The target is a chorismate mutase from an unclassified Dysgonomonas, possibly a single domain of the protein. The site is mostly helical, with some loop, and mixes hydrophobic side chains with charged and polar ones.

Target sequence: MIKRCNSLDEVRQNIDRIDEELVKLIAKRSLFVSQAAQFKNSVDDVTSLQRVDAVIDKVKVLSADLGLNPSITEKVYRTMINAFTEEELITFDTRYKAIKESYY

Starting binder, a 69-residue minibinder: MKTLFENFRDYFKNEGIKASESEIKKYFQELKKILSSAGFSEEDFKLLESLPSEELSELFSLFLIFKSQ

Backbone model:
Amino acid sequence: MIKRCNSLDEVRQNIDRIDEELVKLIAKRSLFVSQAAQFKNSVDDVTSLQRVDAVIDKVKVLSADLGLNPSITEKVYRTMINAFTEEELITFDTRYKAIKESYY
Amino acid sequence: MKTLFENFRDYFKNEGIKASESEIKKYFQELKKILSSAGFSEEDFKLLESLPSEELSELFSLFLIFKSQ
Repeated sequence: MIKRCNSLDEVRQNIDRIDEELVKLIAKRSLFVSQAAQFKNSVDDVTSLQRVDAVIDKVKVLSADLGLNPSITEKVYRTMINAFTEEELITFDTRYKAIKESYY
Repeated sequence: MKTLFENFRDYFKNEGIKASESEIKKYFQELKKILSSAGFSEEDFKLLESLPSEELSELFSLFLIFKSQ
């Protein structure tokens, strides 16, 4: 149930409370994503690649069930997934740059 | 010397990952976008092409598993 607010300040206070919970869930998701690296050799067929977009399809369905426009959730999830992917590839880039300096 | 795309496509073949040419191109464009966002320059892309296949395979496998999270 969503509380009816009586001021913009009250709206912002409720959003701030929700944002704290969102960041906690993002952090938790990030920890599980980091574990995926140990299974990187498990990608072996088209079914695995079809799962590349499977999360987007699932969260769009969930959004529709909850009365949220699925396109909002798709944009958020694509950005989040790309940010996690980028973060993990930055870790690879750090090791790569160290290797390059040893060759130069 | 193989291009970065040719290395990426060969990774699919060598690992037995079945995908159409259009699917492989789609994922390759996504990889390039993410690397550019991470600060990879044109010079960095050229240096990637000079890496041993083992190092490129690590990059590609990490991209694919994390992209499919």

Every structure and outcome here is computed, so the rankings reflect predicted interfaces and no affinity has been measured. Each variant mutates the binder and is compared with the parent, the best design so far.

Q: What happens when leucine 59 goes to asparagine, leucine 62 to isoleucine and phenylalanine 66 to isoleucine, all in helix 4?

A: The variant is a poorer predicted binder, with no reliable pose. In the parent, Leu59 and Leu62 rest on the target's Phe92, while Phe66 covers a patch including target Val33, Ala37 and Thr85. Disturbing this whole hydrophobic face may be too much, though no single mutation can be blamed.

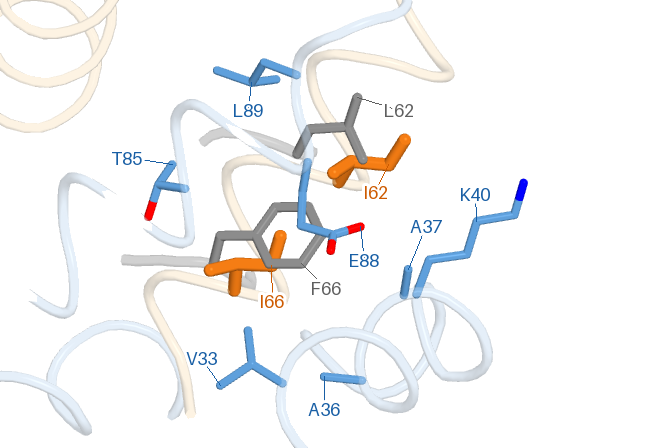
Phenylalanine 66 to isoleucine and leucine 62 to isoleucine near target Val33, Ala37 and Lys40, with old side chains gray, new ones orange and target residues blue. These views use one predicted model apiece and draw its polar contacts as dashes; a bond that most other predictions lack is treated as absent in the text.

Q: How about leucine 31 to glutamine in helix 2, with leucine 59 to lysine?

A: It ranks lower and cannot be placed with confidence. The parent's Leu31 only grazes target Leu89, but Leu59 lies against target Phe92, a nonpolar surface that probably suits a charged side chain poorly.

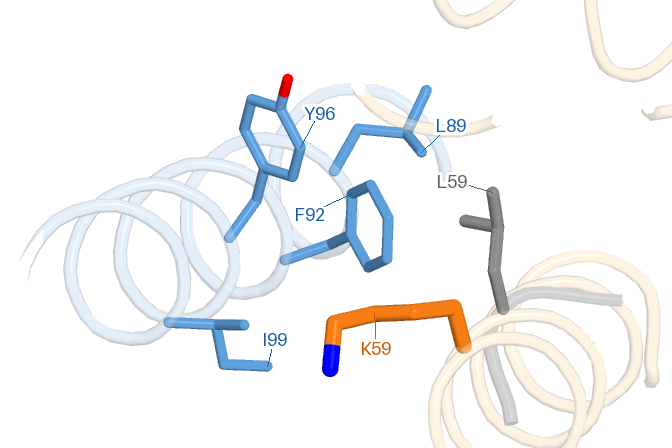
Leucine 59 to lysine, with target Leu89, Phe92 and Tyr96.

Q: What do lysine 26 to arginine, leucine 62 to threonine and lysine 67 to tyrosine do together?

A: The modelled interface improves, and this variant becomes the parent. In helix 2, Arg26 keeps the salt bridge to target Asp53 and adds packing on target Leu49, despite nearing the target's positive Arg78. Thr62 trades the leucine's partners for target Glu88 and Leu89. Tyr67 settles on target Val52 and Ile81, which the lysine only brushed. An aromatic ring plausibly suits that hydrophobic pair, but the three mutations share the credit.

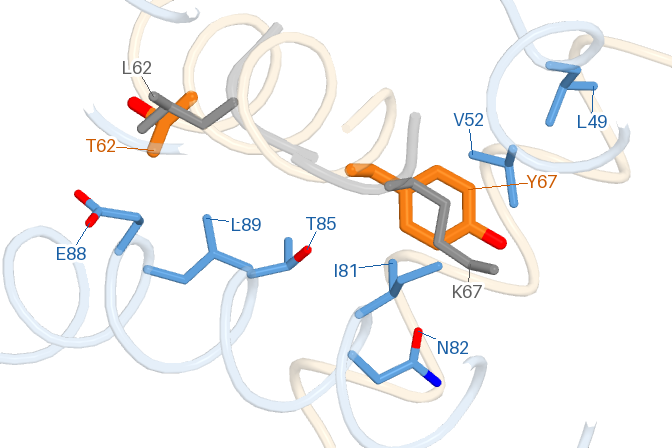
Leucine 62 to threonine and lysine 67 to tyrosine, with target Val52, Ile81, Glu88 and Leu89.

Q: And serine 50 to tyrosine in helix 3, with glutamine 69 to valine at the C-terminus?

A: The pair is predicted to be deleterious. Tyr50 barely reaches the target. Gln69 hydrogen bonds to target Arg29 and the backbone of target Ile81, and packs against target Val33, Ile81 and Phe84. Valine, short and nonpolar, keeps only the Val33 contact, which probably explains the drop.

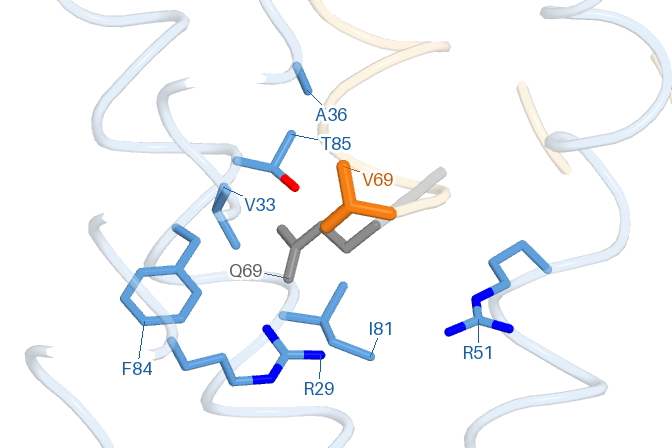
Glutamine 69 to valine, with target Arg29, Val33, Ile81 and Phe84.

Q: How does helix 4 take phenylalanine 63 to leucine and isoleucine 65 to methionine?

A: The variant underperforms badly in silico. Position 63 moves from target Thr85 to Leu89, while Met65 keeps the isoleucine's contacts. The pose shifts, and the binder's Phe40 and Leu47 both leave target Tyr96. Even swaps between hydrophobic residues can apparently unsettle distant packing.

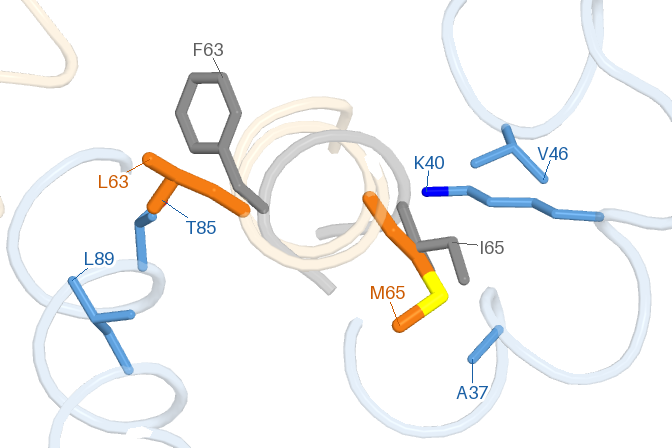
Isoleucine 65 to methionine and phenylalanine 63 to leucine, with target Ala37, Val46, Thr85 and Leu89.

Q: What about phenylalanine 40 to leucine, in the loop after helix 2, with phenylalanine 66 to aspartate?

A: It ranks far lower, and no dependable pose emerges. Phe40 had packed against target Asp93 and Tyr96. Aspartate at 66 would put a negative charge beside target Val33, Ala37 and the likewise negative Glu88, a likely mismatch.

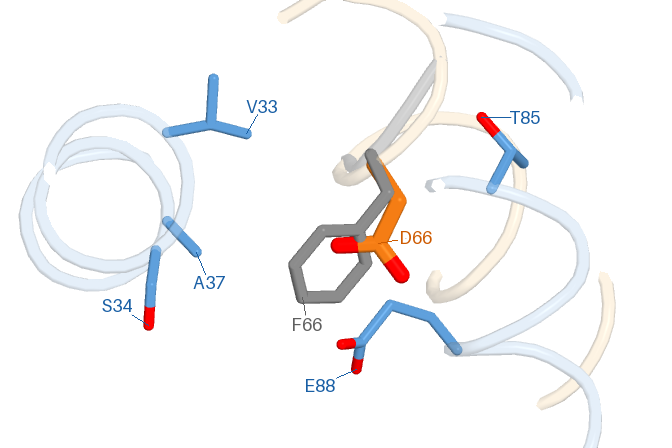
Phenylalanine 66 to aspartate, with target Val33, Ala37, Thr85 and Glu88.

Q: What comes of glutamate 30 to methionine, leucine 47 to isoleucine and leucine 59 to lysine?

A: The modelled interface deteriorates sharply. Position 30 skims target Asn82 either way. Ile47, in helix 3, keeps target Tyr96 but loses Lys100, and Lys59 leaves target Phe92 for Leu89. The binder's Gln69 also loses its hydrogen bonds to target Arg51 and Ile81. Lysine at 59 is again a suspect, though not tested alone.

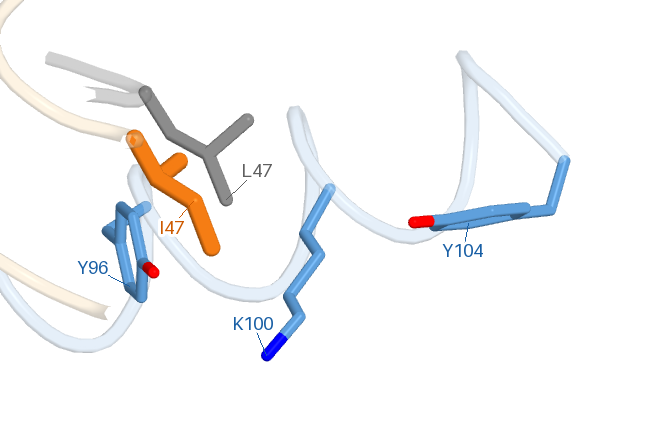
Leucine 47 to isoleucine, with target Tyr96, Lys100 and Tyr104.

Q: What follows from glutamate 15 to aspartate in helix 1 and glutamate 23 to alanine in helix 2?

A: The result is a poorer predicted binder. Glu15 had a marginal contact with target Val43, and Glu23 lay against target Leu49. Neither shorter replacement holds a steady contact, suggesting that a glutamate's length can be useful for packing.

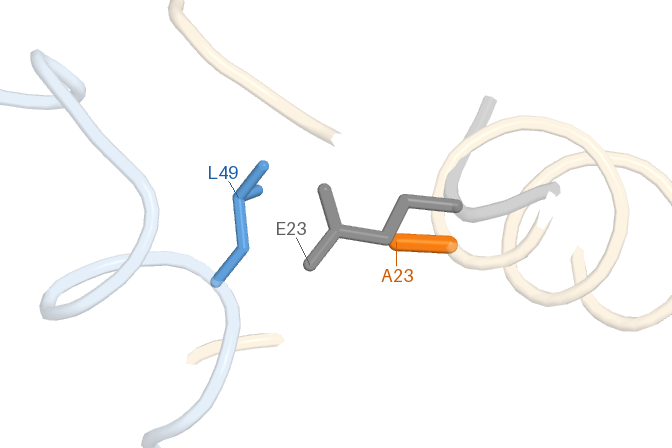
Glutamate 23 to alanine, with target Leu49.

Q: How do leucine 48 to isoleucine in helix 3 and leucine 59 to phenylalanine fare?

A: They underperform in silico. Phe59 reaches both Leu89 and Phe92 of the target, but Ile48 gives up the leucine's hold on target Phe92 and Tyr96. The binder's Phe40 also comes off that tyrosine. These losses may outweigh the extra packing.

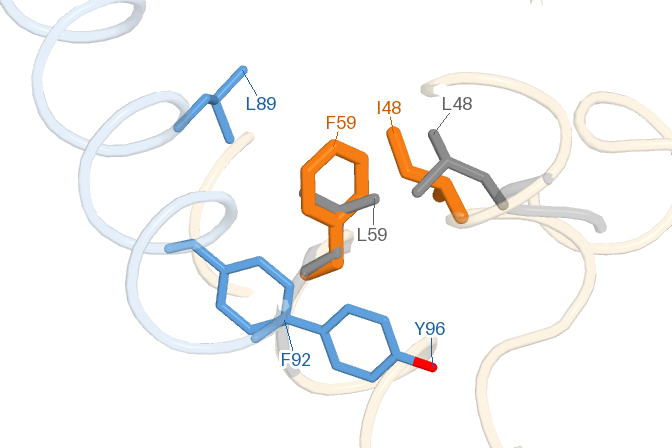
Leucine 59 to phenylalanine and leucine 48 to isoleucine, with target Leu89, Phe92 and Tyr96.

Q: What is the effect of isoleucine 17 to leucine and phenylalanine 40 to tyrosine, both in loops?

A: The combination is predicted to be beneficial and is carried forward as the parent. Leu17 keeps target Val43 but drops Thr47. Tyr40 preserves the ring's packing on target Asp93 and Tyr96 and adds a hydrogen bond to Asp93. A hydroxyl meeting a carboxylate is an appealing explanation, although the binder's Glu55 also gains a salt bridge to target Arg95.

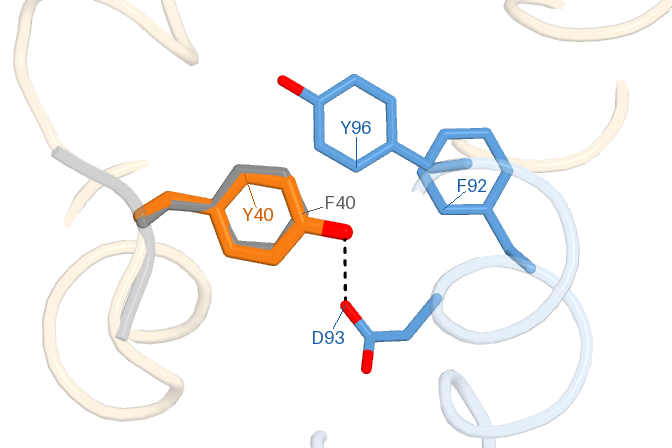
Phenylalanine 40 to tyrosine, with target Phe92, Asp93 and Tyr96.

Q: What if aspartate 44 goes to glycine, isoleucine 65 to alanine and glutamine 69 to asparagine?

A: The variant is a much poorer predicted binder, and its placement is uncertain. In the parent, Asp44 of helix 3 hydrogen bonds to target Tyr96 and pairs with target Lys100, while Ile65 rests on target Ala37 and Lys40. Trimming both, along with the well-connected Gln69, probably weakens several anchors at once.

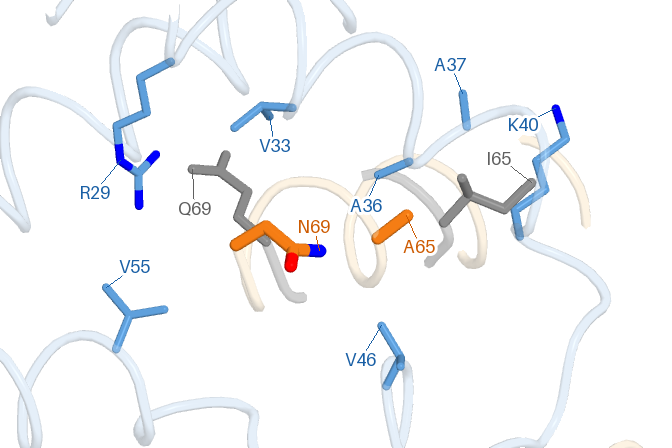
Glutamine 69 to asparagine and isoleucine 65 to alanine, with target Arg29, Val33, Ala37 and Lys40.

Q: Where do glutamate 23 to methionine and, in helix 4, glutamate 55 to glutamine leave the design?

A: It ranks lower. Met23 leaves target Leu49 and only grazes Gln50. Neutral Gln55 stays on target Ile99 but loses both the salt bridge and the packing with target Arg95. The binder's Asp44 also lets go of target Tyr96, so several losses could contribute.

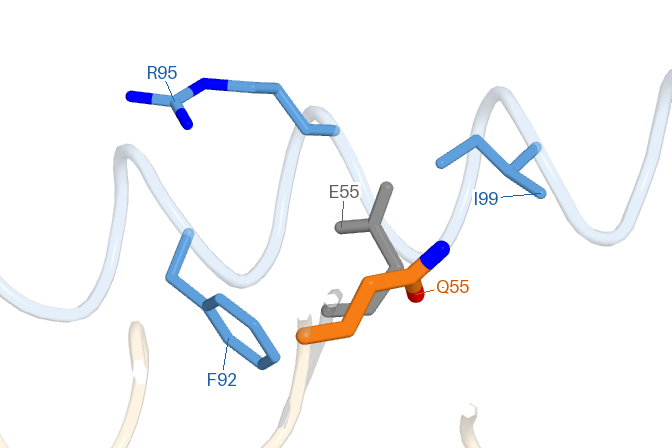
Glutamate 55 to glutamine, with target Phe92, Arg95 and Ile99.

Q: How about tyrosine 27 to leucine in helix 2, with glutamate 55 to isoleucine?

A: This variant outperforms the parent in silico and replaces it. Leu27 still packs on target Leu49, without the tyrosine's hydrogen bonds to the target backbone. Ile55 rests against target Arg95 with no salt bridge, so that charge pair appears dispensable. The binder's Leu64 gains a backbone hydrogen bond to target Ser48, but the contacts do not clearly explain the improvement.

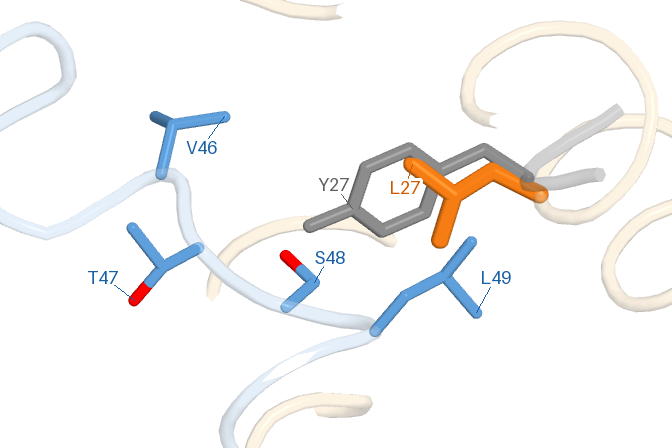
Tyrosine 27 to leucine, with target Ser48 and Leu49.

Q: What do aspartate 44 to serine and phenylalanine 66 to methionine bring?

A: They are predicted to be strongly deleterious. Met66 occupies roughly the phenylalanine's patch, but Ser44 has no lasting contact with target Tyr96 or Lys100. Being short and uncharged, serine cannot form the salt bridge, a plausible cause. The binder's Tyr40 also slips off target Tyr96.

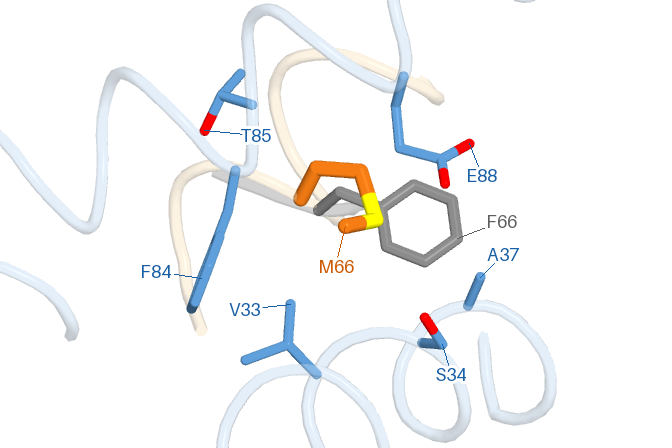
Phenylalanine 66 to methionine, with target Val33, Ala37, Thr85 and Glu88.

Q: And leucine 47 to arginine with phenylalanine 66 to leucine?

A: The modelled interface deteriorates. Arg47 exchanges packing on target Lys100 for a salt bridge to target Asp93, but sits close to the target's positive Lys97. Leu66 stays around target Ala37 and Glu88. The pose shifts, costing the binder's Tyr40 its packing and Asp44 its hydrogen bond with target Tyr96, which the new salt bridge seemingly cannot offset.

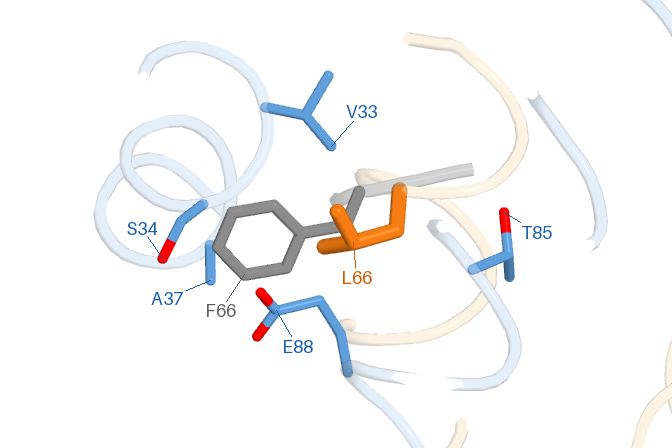
Phenylalanine 66 to leucine, with target Val33, Ala37, Thr85 and Glu88.

Q: What happens with tyrosine 40 to tryptophan and leucine 59 to valine?

A: The variant ranks far lower. Trp40 still hydrogen bonds to target Asp93 and packs on target Phe92 and Tyr96, while the smaller Val59 keeps target Phe92 but loses Leu89. Hydrogen bonds from the binder's Ser37 to target Glu86 and its Glu43 to target Tyr104 vanish. These changes only partly explain so large a drop.

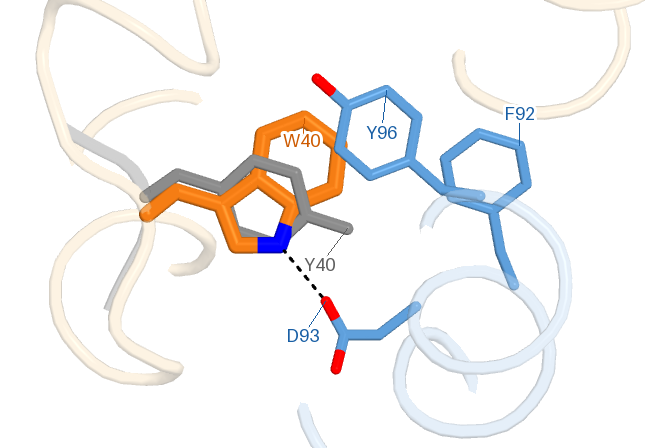
Tyrosine 40 to tryptophan, with target Phe92, Asp93 and Tyr96.

Q: How do glutamate 43 to arginine, leucine 48 to phenylalanine and glutamine 69 to phenylalanine perform?

A: They make a far poorer predicted binder. Arg43, in helix 3, loses the hydrogen bond to target Tyr104, while Phe48 keeps the leucine's partners. Phe69 retains target Val33 and hydrogen bonds to Arg29 through its backbone, but loses target Arg51, Ile81, Phe84 and Thr85. A ring probably cannot replace the amide's hydrogen bonding.

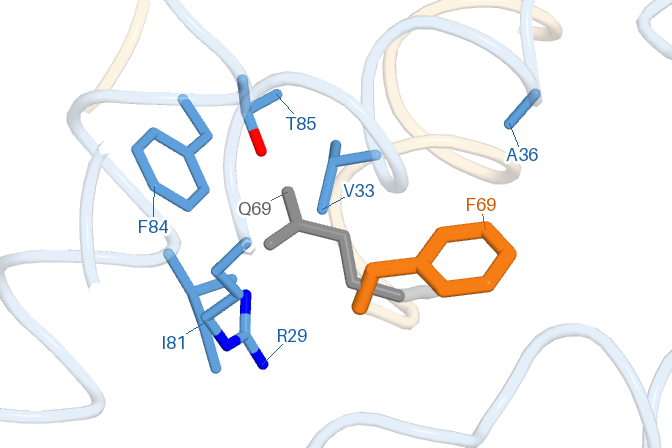
Glutamine 69 to phenylalanine, with target Arg29, Val33, Ile81 and Phe84.

The best design overall is the variant that introduced Leu27 and Ile55, and it also inherits Leu17, Arg26, Tyr40, Thr62 and Tyr67. It ranks far above the start, with a confidently predicted interface.

Final sequence: MKTLFENFRDYFKNEGLKASESEIKRLFQELKKILSSAGYSEEDFKLLESLPSEILSELFSTFLIFYSQ

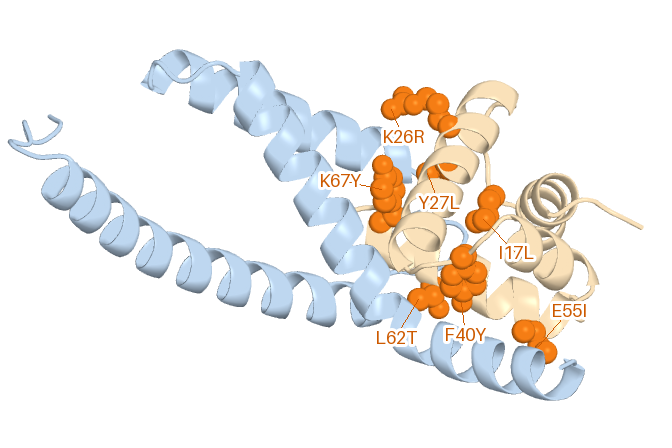
The whole final complex, with the target pale blue, the binder pale orange and side chains that differ from the start as orange spheres.

So what does this target want? Mutations always came in groups, so each preference is an inference. The predictions favor hydrophobic cover in three places: binder Leu48 and Leu59 on the target's Phe92 and its neighbors, binder Phe66 near target Ala37 and Glu88, and binder Tyr67 on target Val52 and Ile81. Around target Leu49 they favor the binder's Glu23 and Leu27, plus Arg26, which also pairs with target Asp53. Binder position 62 accommodates a small threonine, and 55 a nonpolar isoleucine.

They also favor polar anchors with the right reach: tyrosine at binder position 40 for target Asp93, aspartate at 44 for target Tyr96 and Lys100, and glutamine at 69 for target Arg29, Thr85 and the Ile81 backbone. They disfavor charges at binder positions 59 and 66, shorter side chains at 44 and 69, and swaps that pull the binder off target Tyr96, even when a new contact appears elsewhere.